Nanobody design against cold shock-like protein CspA

CspA is a small bacterial protein of the cold shock family. The site on it was a patch of aromatic residues on β-strands and a short helix, bordered by loops carrying lysines and aspartates.

Target sequence: MATGTVKWFNDVKGFGFITPDDGSDDLFAHFSEIQAKGFKSLQENQRVSFDVKRGPKGKQAANIQPL

Starting nanobody: QLQLVESGGGLVQAGGSMRLSCAASGTISADYYGWHRQAPGKQRELVARIAGGNTNYDDSVKGRFTISRDNTKNTVYLQMNSLKVEDTAVYYCAAFTYRLGPSYVEDEDYWGQGTQVTVSS

Predicted starting complex, target first:
Amino acid sequence: MATGTVKWFNDVKGFGFITPDDGSDDLFAHFSEIQAKGFKSLQENQRVSFDVKRGPKGKQAANIQPL
Amino acid sequence: QLQLVESGGGLVQAGGSMRLSCAASGTISADYYGWHRQAPGKQRELVARIAGGNTNYDDSVKGRFTISRDNTKNTVYLQMNSLKVEDTAVYYCAAFTYRLGPSYVEDEDYWGQGTQVTVSS
């Protein structure tokens, strides 16, 4: 489990990037990995926890939870 | 490379139900599909989306609309129940594809031509 800050998120297309706290490269975030009960979206500068996985299209955040 | 054709729209009385279909064809497939709508004089808005079995709804339609996908037919559906006059719009099917780079994304949008839904009181 890692933590980071949402860099940007496009609500319409349902994806964006997270900047990890540990200084590693920005990580792709898709709405399907967001753990929220309402509309699955993220806001710029939002704090999140996540896992790192290799999905079908490459490396991305998984199990994204608001902090 | 991906073509989307909507069908199922028409005229319906308020309180009624309607199902829209979006047939996808082409040389590629997408994992993300969404329904958007645009009423006269308004901006196009997201209604519902589905990717990898995960669904997401705008608050205005939650509990009334259901998006689903039949992977064997490459078809996405929008079941609309308890329709309101405010739901009157042209409904568009969209598919978004993307390729991931190390810290960037390249994406493409595919849109259908739309189907009119008119809800009368």

All structures and outcomes here were predicted, and none was measured. Numbering runs sequentially along each chain rather than following an antibody scheme.

The starting nanobody was the first reference, meaning the best design so far, from which each variant was made and against which it was ranked. Its CDR2 lay against target Phe31 and Phe39, while CDR3 covered target Phe15, Phe17 and Phe28.

A51G/Y98K ranked far lower. Binder Ala51 had touched target Phe31, and binder Tyr98 had rested against target Phe28, His30 and Lys57. The variant could not be placed reliably, perhaps because it lost packing surface and brought a positive charge near a target lysine.

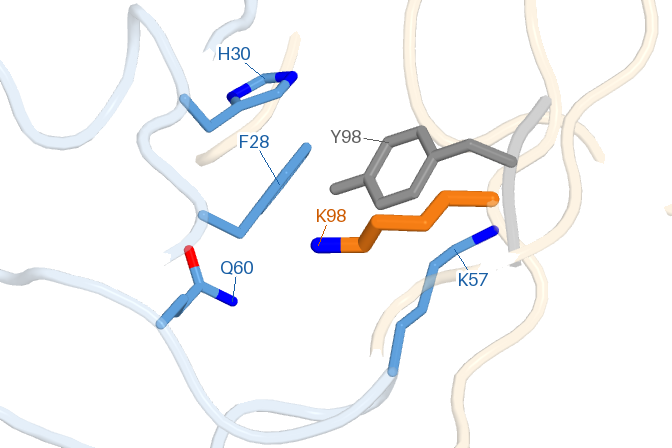
Y98K overlaid on the earlier pose, with the old side chain gray, the new one orange, and target Phe28, His30 and Lys57 blue. Throughout, dashed lines are the polar contacts of just the one model drawn; the discussion ignores those that don't recur across predictions.

Y98F/P102M was a predicted loss, with no dependable pose. Phenylalanine kept the ring of binder Tyr98 but not its hydroxyl. Binder Pro102 had only grazed target Asp26, though replacing it may have loosened CDR3.

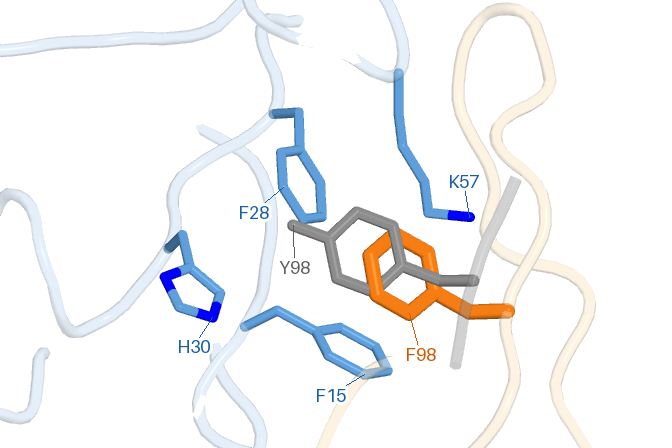
Y98F beside target Phe15, Phe28, His30 and Lys57.

R49D/N56V ranked lower. Binder Arg49 had hydrogen-bonded to the backbone of target Asp11 and Lys40, and binder Asn56 to that of Lys40; both lay against target Phe31 and Phe39. Neither new side chain can donate a hydrogen bond, which may explain why the pose became uncertain.

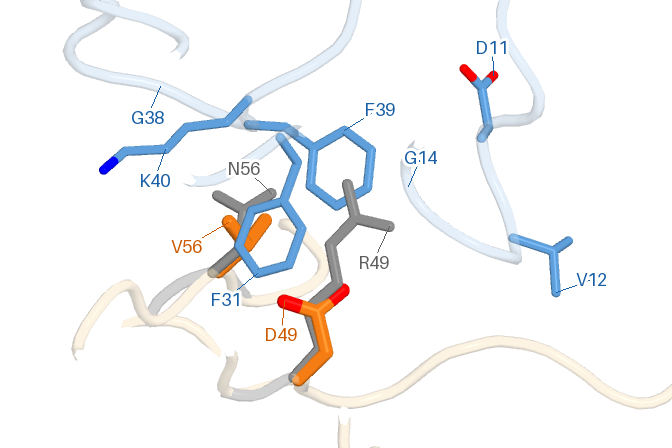
R49D/N56V on the earlier pose, with target Asp11, Phe31, Phe39 and Lys40.

With R49D/N54T/Y104D, the predicted loss was large. Besides removing the arginine, it altered binder Asn54, which met target Ser32, and binder Tyr104, which brushed target Phe17. No reliable complex emerged to show which mattered most.

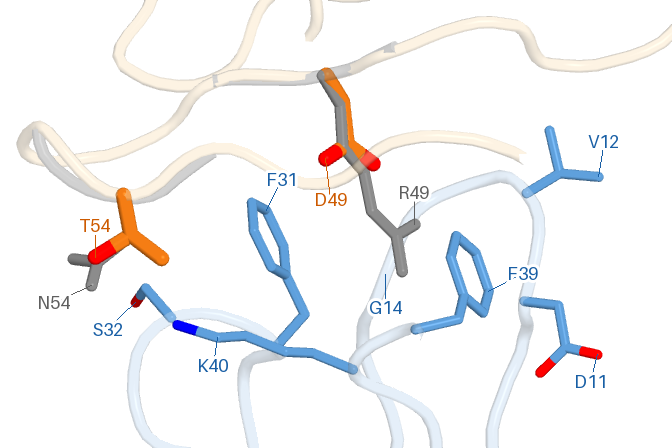
R49D/N54T on the earlier pose, near target Phe31, Ser32 and Phe39.

I50V/D107Y left the ranking about the same. Binder position 50 remained on the fringe of target Phe31. The new tyrosine kept the aspartate's packing against target Lys13 and Phe15 but gave up its salt bridge to Lys13, suggesting that this charge pair was replaceable.

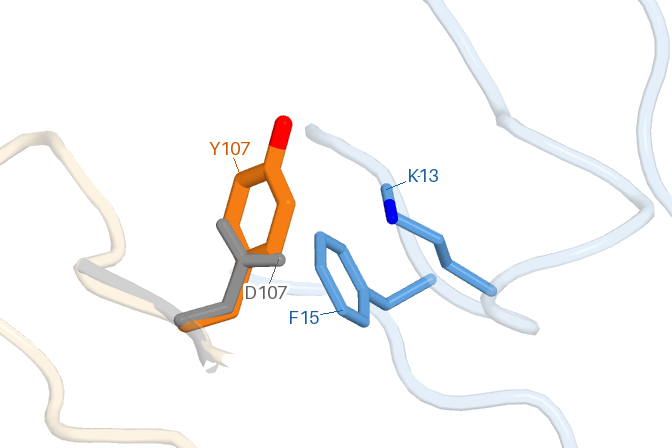
D107Y with target Lys13 and Phe15.

R49E/N54Y/L100H ranked below the reference. It reversed the charge of binder Arg49, added bulk near target Ser32, and put a polar ring where leucine had met target Phe28 and Lys57. Any of these could have contributed to the lack of a clear pose.

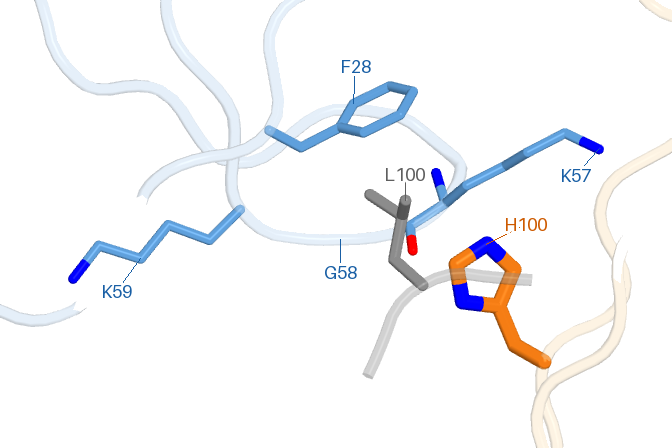
L100H on the earlier pose, beside target Phe28 and Lys57.

R49K/N54L/Y98I ranked far lower and gave no trustworthy pose. Lysine retains arginine's charge but lacks its flat, hydrogen-bonding guanidinium group. Charge alone may therefore have been insufficient, although the loss of binder Asn54 and Tyr98 clouded that reading.

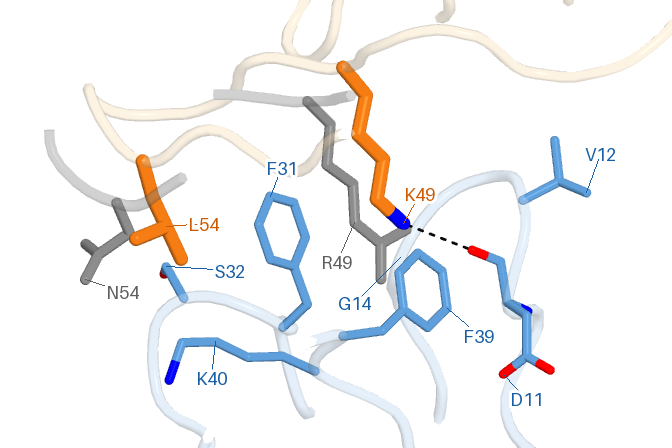
R49K/N54L among target Asp11, Phe31, Ser32 and Phe39.

N54S/N56D ranked higher and became the reference. Binder Ser54 stayed against target Ser32 and added a hydrogen bond to its backbone. Binder Asp56 preserved the asparagine's contacts and added a salt bridge to target Lys40, offering a complementary charge in nearly the same shape. Either addition could have produced the predicted gain.

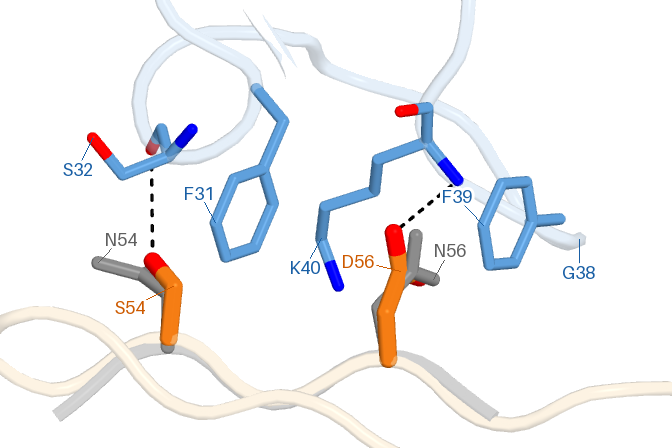
N54S/N56D with target Phe31, Ser32, Phe39 and Lys40.

Y57L/Y98F/S103R brought a predicted loss. The pose shifted: binder Phe98 kept target Phe28 and His30 but left Lys57 for Lys13 and Phe15, and binder Val105 came away from target Phe28. Binder positions 57 and 103 had made only glancing contacts, and the new arginine found no steady partner. The tyrosine hydroxyl may have helped position CDR3, but Y98F was never tested alone.

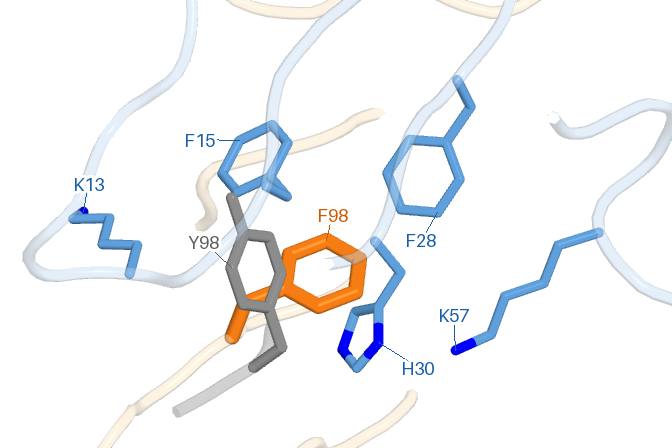
Y98F with the old binder laid onto the new pose, near target Lys13, Phe15, Phe28 and His30.

A large predicted loss followed R49N/L100F, and the pose was unresolved. Asparagine was probably too short to span the target backbone sites that arginine had reached. Phenylalanine may also have fitted poorly in leucine's place against target Phe28, Lys57 and Gly58.

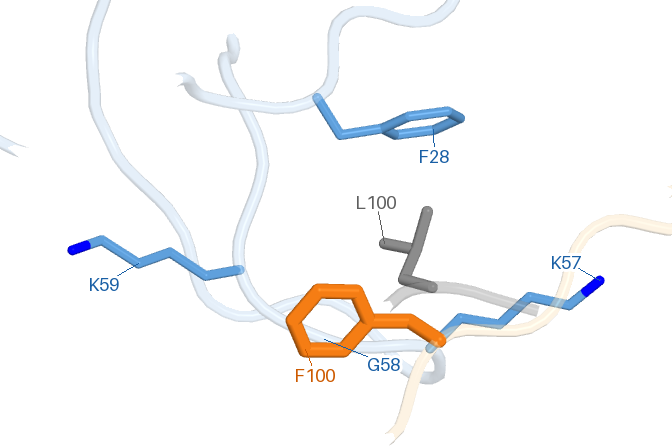
L100F on the earlier pose, with target Phe28, Lys57 and Gly58.

Y32V/S103M/D107Y ranked about level and was not kept. Binder Val32 still met target Phe31 but lacked tyrosine's hydrogen bond to the target Val12 backbone, while binder Met103 only skimmed target Phe17. Salt bridges to target Lys13 and Lys40 disappeared, possibly offset by a new one between binder Asp31 and target Lys57.

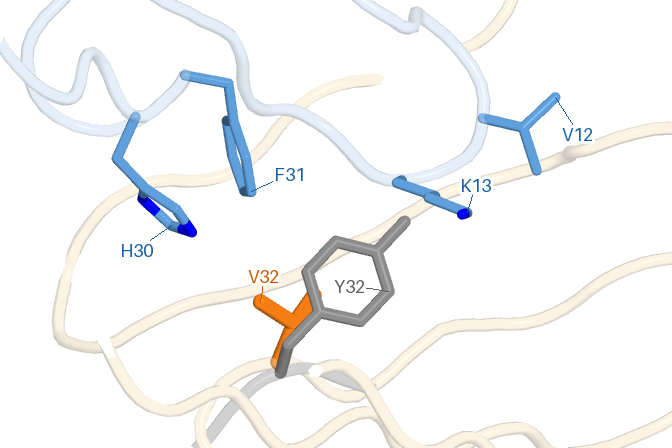
Y32V beside target Val12, Lys13, His30 and Phe31.

R49V/F96W fell far below the reference. Valine could supply none of arginine's side-chain hydrogen bonds, and tryptophan enlarged a ring that had sat against target Val12 and Lys13. Without a credible pose, the two effects could not be separated.

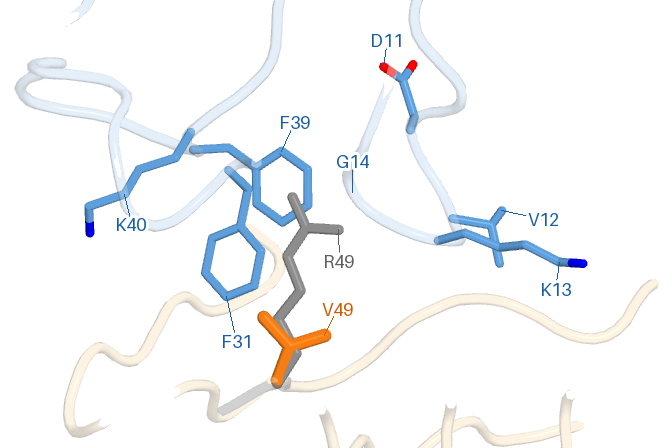
R49V on the earlier pose, among target Asp11, Phe31, Phe39 and Lys40.

Y32Q/R49Y/D56W ranked far lower, with no settled placement. Each replaced residue had both packed against target Phe31 and hydrogen-bonded to the target backbone. Bulky rings in CDR2 presumably could not reproduce that geometry, despite the aromatic surface opposite.

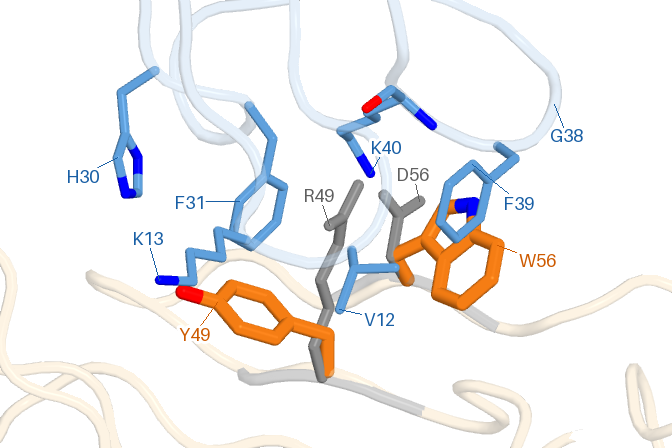
R49Y/D56W on the earlier pose, facing target Phe31, Phe39 and Lys40.

For A51F/T55W/D107Q, the prediction was a loss. Binder Phe51 reached target His30 as well as Phe31, and binder position 55 kept its backbone hydrogen bond to target Lys40. Glutamine forfeited the salt bridge to target Lys13, and binder Leu100 left target Gly58. Since the D107Y variants had tolerated losing that bridge, added CDR2 bulk was a plausible cause.

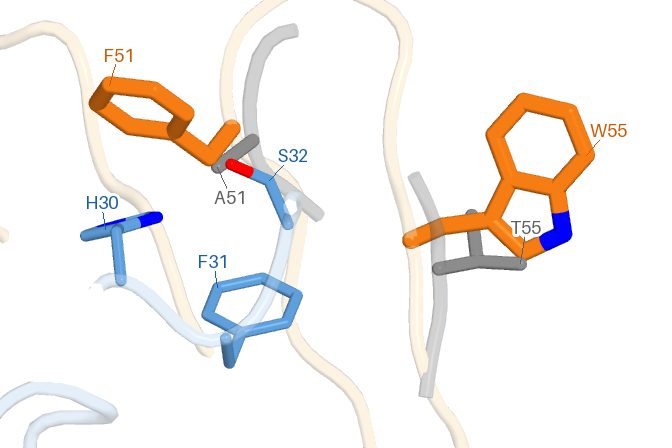
A51F/T55W with target His30, Phe31 and Ser32.

L100I/S103G/Y104W gave a predicted gain and was carried forward as the reference. Isoleucine retained leucine's contacts, and tryptophan, like the tyrosine before it, only brushed target Phe17. Binder Gly103 replaced serine's faint contacts with a backbone-to-backbone hydrogen bond to target Asp26, perhaps because glycine let the loop bend closer. Binder Pro102 also settled against target Asp25, and binder Asp31 paired with target Lys57.

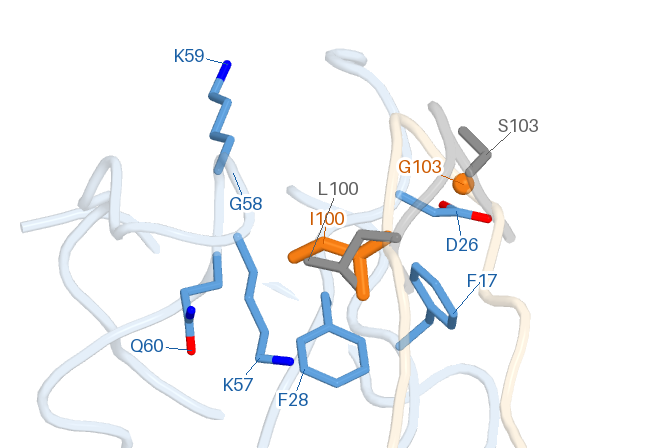
L100I/S103G near target Phe17, Asp26, Phe28 and Lys57.

R49W/I100E/G103W ranked far lower. It removed the arginine, put a charge where isoleucine had met target Phe28, and replaced the glycine next to target Asp26 with the largest side chain. Each was a plausible reason why no convincing pose was found.

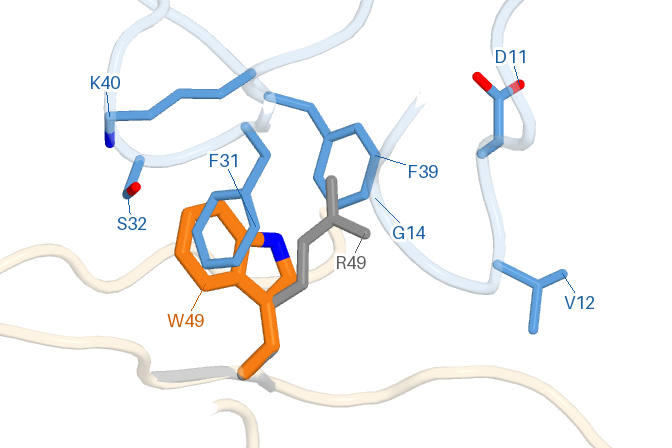
R49W on the earlier pose, with target Asp11, Phe31, Phe39 and Lys40.

F96Y/E106K/E108K ranked far higher and became the reference. Binder Phe96 had packed against target Val12 and Lys13, whereas tyrosine merely grazed Val12. Binder positions 106 and 108 had no steady target contact before or after. Binder Tyr32 moved its hydrogen bond from the backbone of target Val12 to that of Lys13 and gained contact with target His30. Binder Asp109 lost its salt bridge to target Lys13, and binder Ile100 left target Gly58. These contacts did not explain so large a predicted gain.

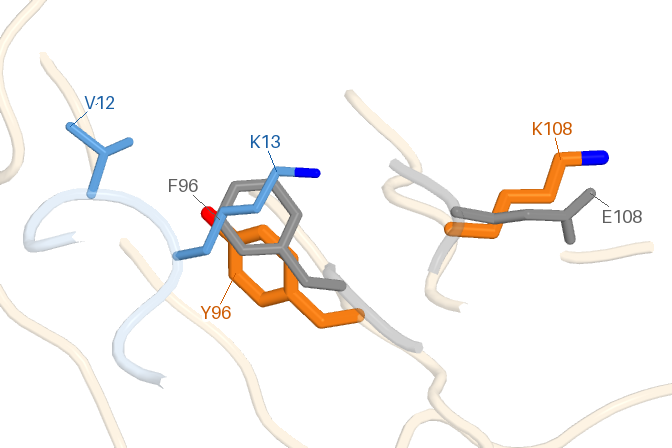
F96Y/E108K with target Val12 and Lys13.

That variant was the best overall and ranked far above the start, carrying N54S/N56D/F96Y/L100I/S103G/Y104W/E106K/E108K. Its interface was predicted with confidence, although the hydrogen bond from binder Ser54 and the salt bridge from binder Asp56 were no longer evident.

Final nanobody: QLQLVESGGGLVQAGGSMRLSCAASGTISADYYGWHRQAPGKQRELVARIAGGSTDYDDSVKGRFTISRDNTKNTVYLQMNSLKVEDTAVYYCAAYTYRIGPGWVKDKDYWGQGTQVTVSS

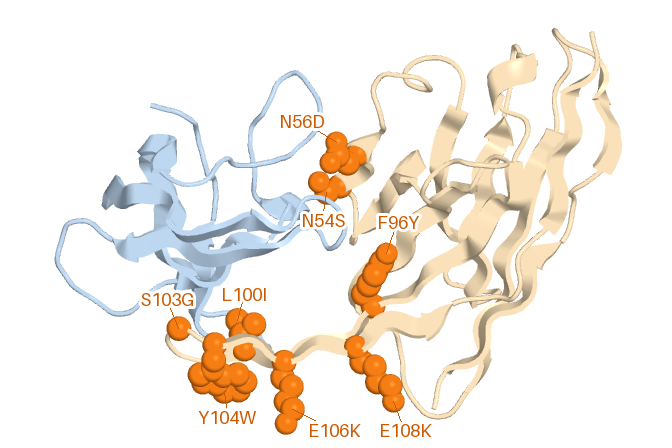
The final complex, with the target pale blue, the binder pale orange, and side chains that differ from the start as orange spheres.

Overall, the predictions favored a binder that covered the target's exposed phenylalanines while hydrogen-bonding to nearby backbone. Against target Phe31 and Phe39, that meant Arg49 and Asp56 in CDR2, with small side chains nearby at binder positions 51 and 54. Across the target's strands, it meant binder Tyr98, aliphatic residues at 100 and 105, and a flexible glycine at 103. Binder Tyr32 combined packing with a backbone hydrogen bond, and binder Asp31 and Asp107 paired with bordering lysines, though positions 32 and 107 tolerated substitution. Binder Tyr96, Lys106 and Lys108 were favored as a set, for unclear reasons.

The predictions disfavored every variant that replaced binder Arg49 or Tyr98, as well as those with large rings added to CDR2 or polar residues at binder position 100. These mutations always came with others, so their individual costs remained inferences, best supported for Arg49.